Nanobody design against FabZ from Segatella maculosa

The target is the beta-hydroxyacyl-(acyl-carrier-protein) dehydratase FabZ of Segatella maculosa, an enzyme of bacterial fatty acid synthesis.

Target sequence: MRLIDSFFSVVEQADEACVTVRFHADHPIYRAHFPGNPITPGVCILKMIAELLELQGQKRLRIAVVKNLKFAAPIIPTDVPTVTIRFDKRTETETGIHVKGVVVQGEQVYTKFSLVYQYV

The site is largely hydrophobic. It takes in a helical turn around I29 and A32, loops carrying F34, I39, P41 and P74, a helix with G42, V43 and L46, and strand residues including I63, V66 and F71. The binder is a 122-residue nanobody, numbered sequentially along its chain rather than by an antibody scheme.

Starting design: EVQLQASGGGFVQPGGSLRLSCAASGSTSNVFAVGWFRQAPGKEREFVSAIDLIGDGASYYADSVKGRFTISRDNSKNTVYLQMNSLRAEDTATYYCAPTGIDNLFEPPDYWGQGTQVTVSS

Modelled complex:
Amino acid sequence: MRLIDSFFSVVEQADEACVTVRFHADHPIYRAHFPGNPITPGVCILKMIAELLELQGQKRLRIAVVKNLKFAAPIIPTDVPTVTIRFDKRTETETGIHVKGVVVQGEQVYTKFSLVYQYV
Amino acid sequence: EVQLQASGGGFVQPGGSLRLSCAASGSTSNVFAVGWFRQAPGKEREFVSAIDLIGDGASYYADSVKGRFTISRDNSKNTVYLQMNSLRAEDTATYYCAPTGIDNLFEPPDYWGQGTQVTVSS
């Protein structure tokens, strides 16, 4: 199942380094959350980052290594309907891509990541 | 490769409780979520509950089990639990646990291991 245009959609992409997305708070994933306010699953954040990279590079990816991953604050889509994924560093190899960056809205950081994806 | 083994099923009266265990062995470094699924005879496999093993550890439930079932984890034992309270006859099924993929959090995988039978009868 792809998340783009179902779980989230791209609102703005000025360049490959900054992509702003909107979460779809009515998605079944959020309805299933209990108790209380829907929380964006961490696995969905990883998949979203992968799908954004796939869109940019036209190659399929899967997560290979989580070098660093910090969820500094939960993303509750009714409070935080949009976030920007900012890629601070990108290193491509024959087998995959290593990205470092953050998921932010305004001055609030929600996720810091250093992830290695493999081409599939 | 990760191997997930469900256990803890049994016979219980309506209103009773059971605790299922899902023990992981092998390589768990790429297991980011675990889901519980069930199948009653003559019915399709359905989602019961899932836990996100990264982030804040968010838990997800099918509407039919919300408030009655609680999913939890013990990372020191590589085990996910499903506490089932206020059991009803319609909860009777074979219960399976599986690693859920990043793109299929609520959907049963194509392959999963042996299940554990839960039977709720008066």

All structures and binding outcomes here are computed, and none has been checked by experiment. In the starting model, the binder's CDR1 and CDR3 lie against the helical and strand residues, while CDR2 and the adjoining framework reach from the target's F71 to its F34 loop. Each step applies one or more swaps to the incumbent, the best design so far, and is compared with it.

Step 1 is I102L, in CDR3, and its predicted effect on binding is favorable. The binder's I102 rests against the target's L46, K47 and I63, and leucine keeps these partners while also reaching V43. The two side chains are equal in size, but leucine branches farther from the backbone, which may suit this nonpolar patch better. The L102 design becomes the incumbent.

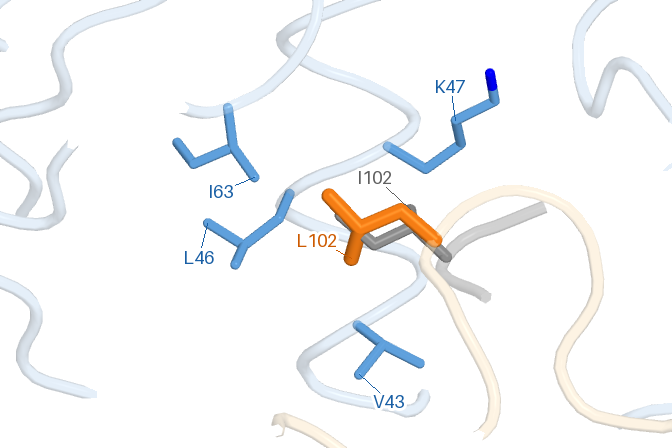
I102L is shown with the target's V43, L46, K47 and I63, with the old side chain gray, the new one orange and target residues blue. Dashes in these pictures mark polar contacts in a single prediction; the text counts only contacts that most of the models share.

Step 2 pairs D52N in CDR2 with L102D. The predicted outcome for engagement of the target is a large loss, with no reliable binding pose. The binder's D52 sits against the target's P41 and hydrogen-bonds to the backbone of G42, at the start of a helix, where a negative charge is often welcome. Asparagine removes that charge, while D102 puts one into a mostly nonpolar patch. Either swap could be responsible.

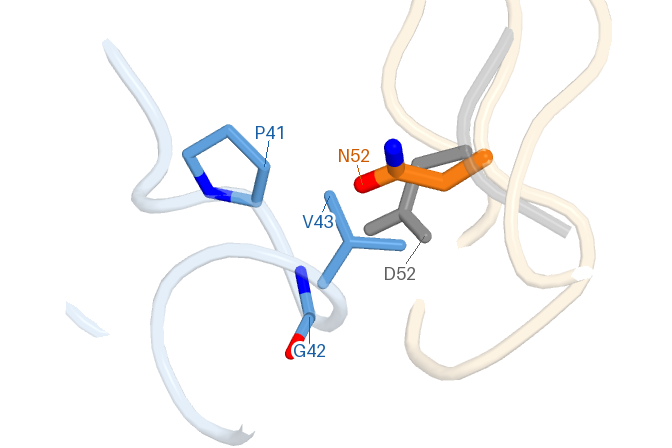
D52N, overlaid on the earlier design's pose, is shown with the target's P41, G42 and V43.

Step 3 applies S59T in CDR2, and binding is expected to be reduced. The binder's S59 forms a backbone-to-backbone hydrogen bond with the target's F34. Threonine keeps it and adds a further bond to the F34 backbone, and the binder's L105 picks up the target's I29. These apparent gains do not explain the decline.

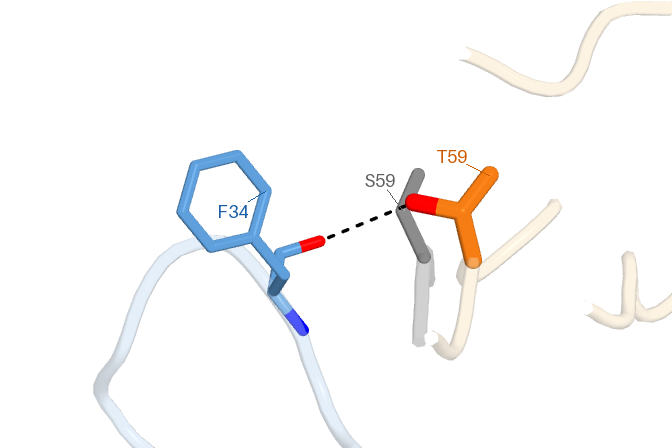
S59T is shown beside the target's F34.

Step 4 combines D52A with F106W in CDR3. According to the prediction, the pair makes the binder much worse at holding the target, and no dependable complex emerges. Alanine cannot make the side-chain hydrogen bond that aspartate offers the target's G42. Tryptophan may also be too bulky where the binder's F106 meets the target's I29 and A32, but the two effects cannot be separated.

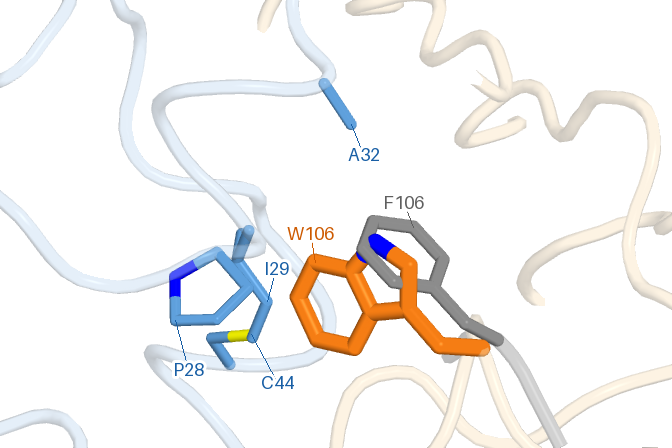
F106W, overlaid on the earlier design's pose, is shown with the target's P28, I29, A32 and C44.

Step 5 is D52R alone, and the predicted effect is strongly unfavorable. The model can no longer place the binder with confidence. A short acid tucked against the target's P41 and G42 has become a long, positively charged side chain, which probably suits neither the space nor the backbone NH groups at the start of the helix.

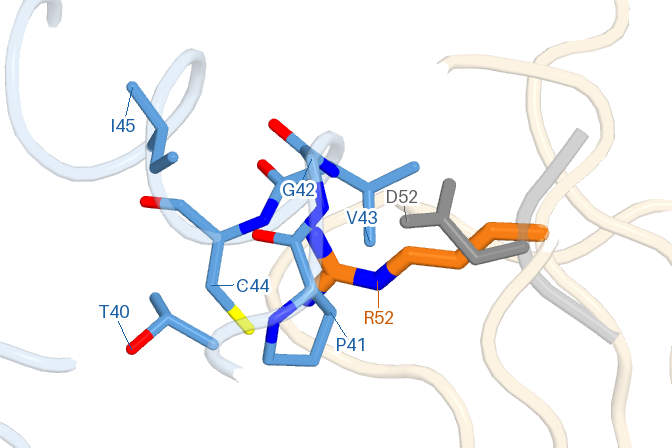
D52R, overlaid on the earlier design's pose, is shown with target residues T40 through I45.

Step 6 is I54G, in CDR2, and its computed outcome is a large loss that leaves the pose uncertain. The binder's I54 nestles among the target's G42, V43, L46 and F71. Glycine has no side chain, so it presumably leaves this hydrophobic pocket empty and may loosen the binder's loop as well.

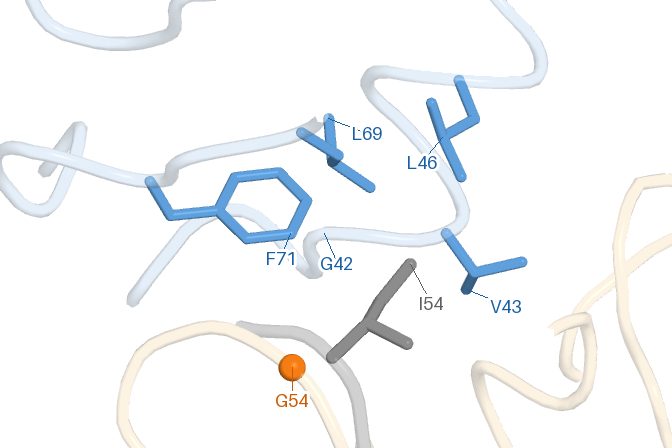
I54G is shown with the target's G42, V43, L46, L69 and F71.

Step 7 applies I54F, and modelled binding is sharply reduced, again without a trustworthy pose. Phenylalanine is hydrophobic like isoleucine, but its ring is larger, flat and rigid. Together with the glycine result, this suggests that the pocket between the target's V43, L46 and F71 selects for size and shape as well as nonpolar character.

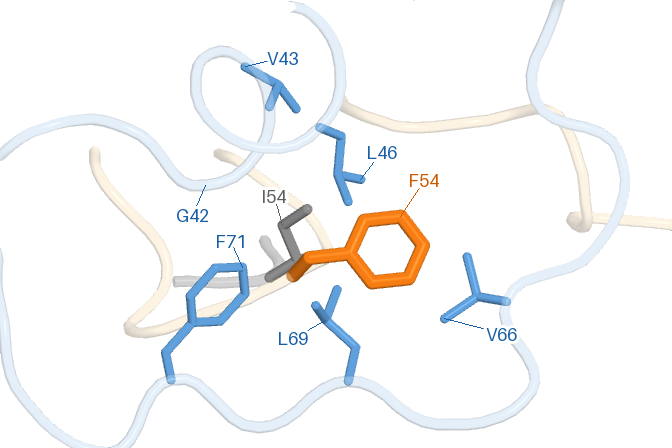
I54F is shown with the target's G42, V43, L46, V66, L69 and F71.

Step 8 brings A33T in CDR1 together with D56N in CDR2. The prediction has the binder holding the target far less well, in no well-defined position. The original residues are only marginal contacts, with the binder's A33 grazing the target's V43 and its D56 grazing P74. Threonine might crowd V43 or disturb the binder's own loops, but such light contacts do not account for so large a change.

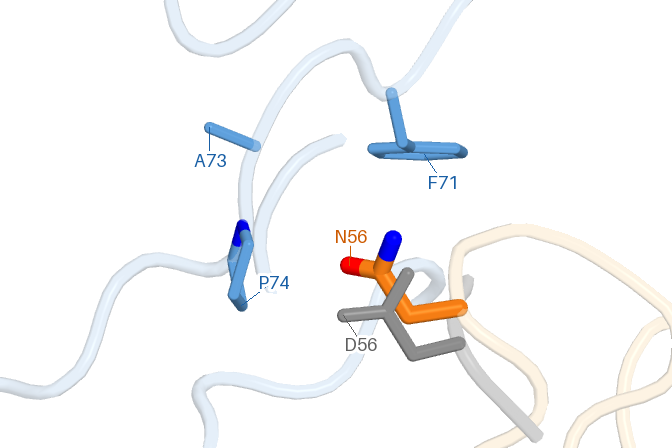
D56N is shown with the target's F71, A73 and P74.

Step 9 is D103Q, in CDR3, with a strongly unfavorable predicted effect and no convincing pose. In the incumbent, the binder's D103 forms a salt bridge with the target's K47. Glutamine is neutral and longer, so it gives up the charge pairing and needs more room. Both differences may contribute.

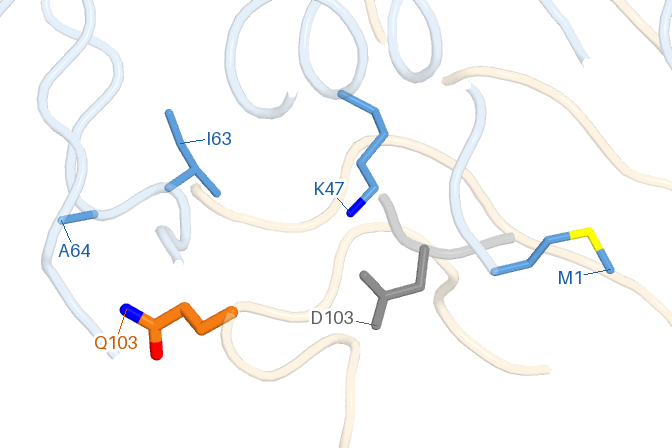
D103Q, overlaid on the earlier design's pose, is shown with the target's M1, K47, I63 and A64.

Step 10 makes the CDR3 swaps L102E and L105P. The expected outcome is a large loss of engagement, and the binder finds no reliable placement. Glutamate brings a charge to the target's V43, L46 and I63, a plausible cost even with K47 nearby. Proline replaces a leucine that leans on the target's P41, and it also constrains the loop backbone. Neither swap is tested alone.

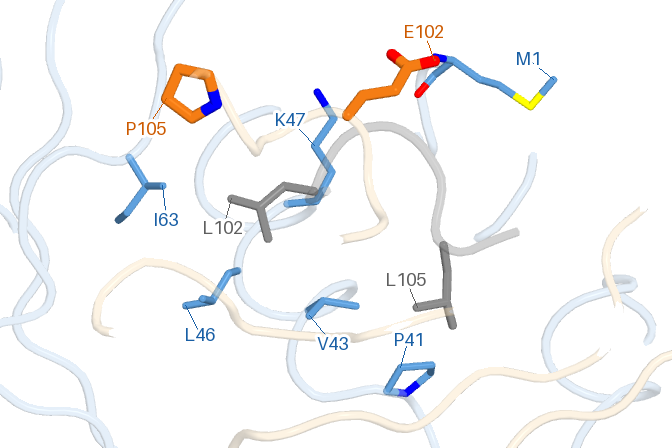
L102E and L105P, overlaid on the earlier design's pose, are shown with the target's M1, P41, V43, L46, K47 and I63.

Step 11 applies L105I and F106I, and predicted binding is greatly reduced, with the pose in doubt. The incumbent uses these binder residues to cover the target's P41, I29 and A32. Both stay hydrophobic, but the aromatic ring is gone and neighboring positions now branch close to the backbone. That may reshape CDR3, although the share of each swap is unknown.

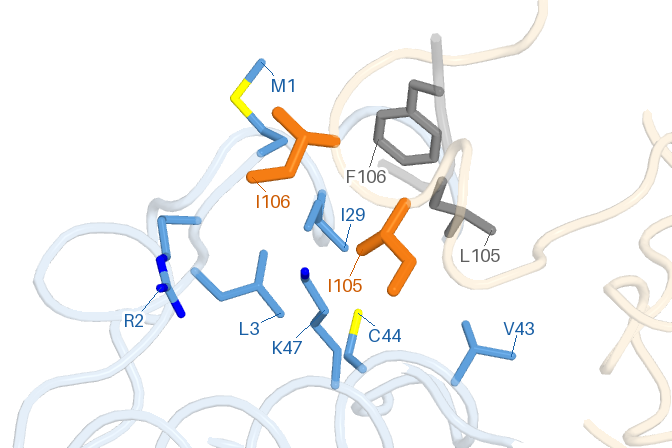
L105I and F106I are shown with the target's M1, R2, L3, I29, V43, C44 and K47.

Step 12 is S59W, which according to the prediction makes the binder worse at holding the target. The backbone hydrogen bond to the target's F34 survives, and the binder's F32 gains a contact with the target's I63. The large new ring finds no partner of its own, but nothing in the contacts clearly explains the drop.

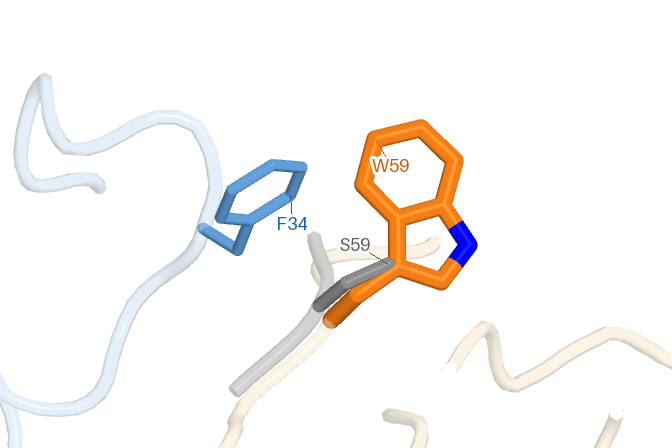
S59W is shown beside the target's F34.

Step 13 is I54Y, and its modelled effect is strongly unfavorable, with no credible complex. Tyrosine brings an aromatic ring and a polar hydroxyl to the pocket that isoleucine fills beside the target's V43, L46 and F71. Since phenylalanine also does badly, ring size and shape are a likelier cause than the hydroxyl alone.

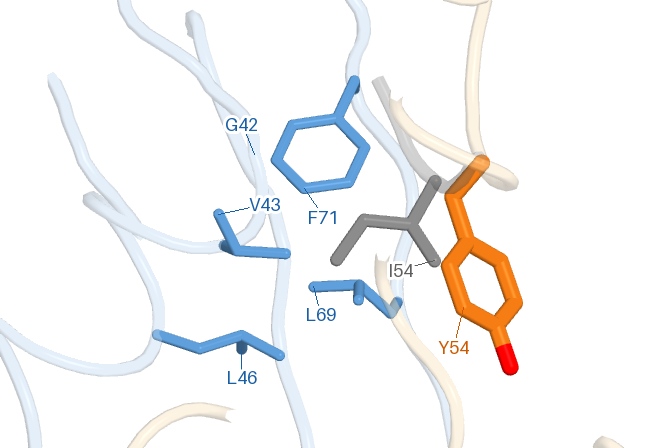
I54Y, overlaid on the earlier design's pose, is shown with the target's G42, V43, L46, L69 and F71.

Step 14 pairs S59D with D103N, and the predicted outcome is a loss. The binder's D59 keeps the backbone bond to the target's F34, and its F32 gains the target's I63. N103 gives up the salt bridge and only brushes the target's M1 and K47, a plausible cost that cannot be separated from that of S59D. The pose survives here, so lost charge alone probably does not explain the larger drop with D103Q.

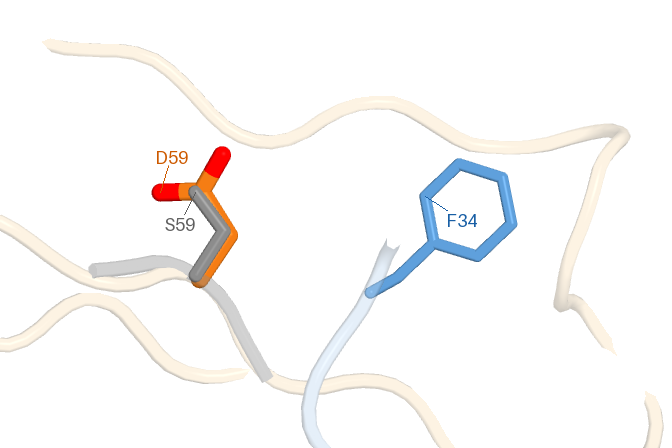
S59D is shown beside the target's F34.

Step 15 applies D52P, and binding is expected to be greatly reduced, with no pose that can be trusted. Proline has no side-chain group to bond with the target's G42 backbone, and it may distort CDR2. Every replacement tried for the binder's D52 removes the carboxylate, which is consistent with that group anchoring the loop at the start of the target's helix.

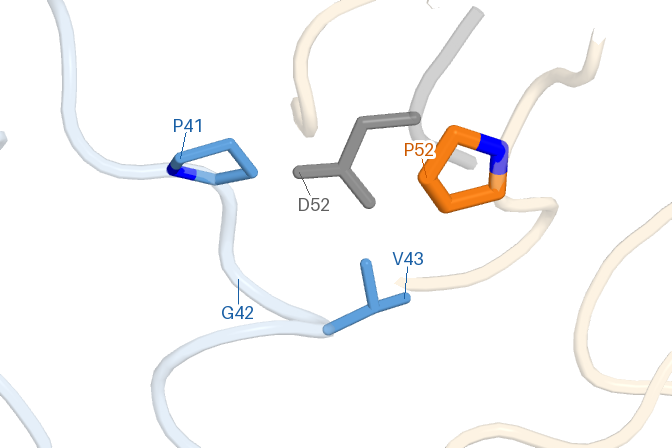
D52P is shown with the target's P41, G42 and V43.

Step 16 combines N30R in CDR1 with D56F. According to the prediction, the pair makes the binder far better at holding the target. The binder's N30 only skims the target's A64, whereas R30 lies against I63 and A64 and hydrogen-bonds to the I63 backbone, despite coming near the like-charged R62. D56 scarcely reaches the target's P74, whereas F56 covers F71, A73 and P74, a nonpolar surface that should suit a ring better than an acid. The binder's F32 also gains the target's I63, and its D52 adds a bond to the V43 backbone. Both swaps turn marginal positions into substantial contacts, so neither can take sole credit, and both pass into the new incumbent.

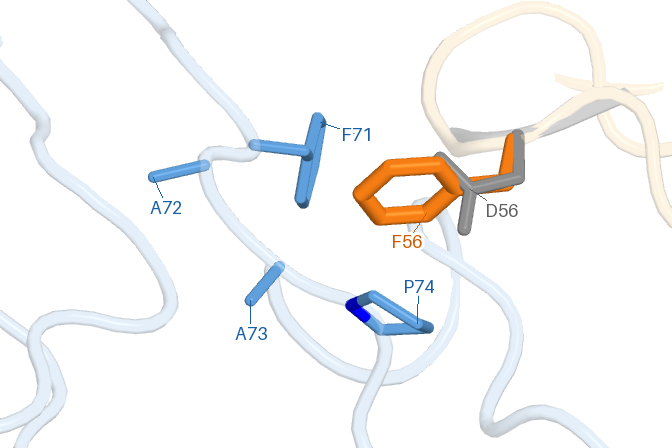
D56F is shown with the target's F71, A72, A73 and P74.

The best design overall is the one from step 16, carrying N30R, D56F and I102L. It is predicted to bind far better than the start, and its interface is modelled with confidence.

Final design: EVQLQASGGGFVQPGGSLRLSCAASGSTSRVFAVGWFRQAPGKEREFVSAIDLIGFGASYYADSVKGRFTISRDNSKNTVYLQMNSLRAEDTATYYCAPTGLDNLFEPPDYWGQGTQVTVSS

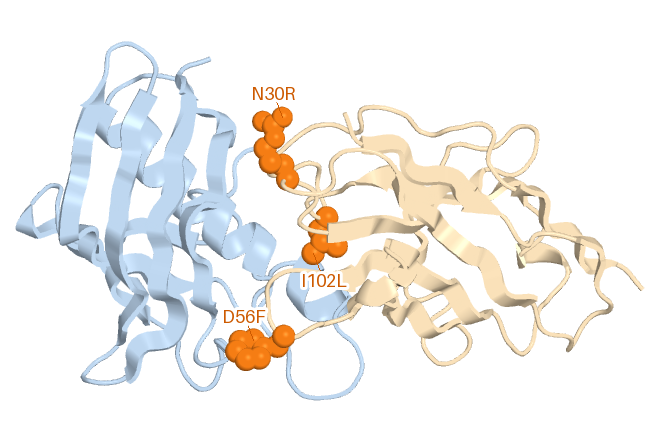
The whole final complex is shown with the target pale blue, the binder pale orange and the side chains that differ from the start as orange spheres.

For this target, the predictions favor a binder anchored through CDR2. Binder position 52 wants a short acid facing the target's G42 and V43 backbone, and position 54 wants a medium-sized aliphatic side chain, isoleucine among those tried, in the pocket by V43, L46 and F71. The binder's F32 and A33 add nonpolar packing around V43. Its S59, Y61 and K66 hydrogen-bond to the target's backbone between R31 and F34, while Y60 rests on I29, A32, H33 and P41. At the edges, the predictions favor phenylalanine at 56 over the target's F71, A73 and P74 together with arginine at 30 along I63 and A64.

In CDR3 the predictions favor keeping L102, D103, L105 and F106. Of these, only L105 remains a clear contact in the final model, against the target's I29 and C44, so the evidence for the others comes from earlier poses. The swaps to avoid are replacing D52, putting glycine or an aromatic ring at 54, and using glutamine at 103 or threonine or tryptophan at 59. Acids at 102, the other swaps at 105 and 106, A33T, D56N, S59D and D103N also deserve caution, although each is predicted to weaken binding only as part of a pair.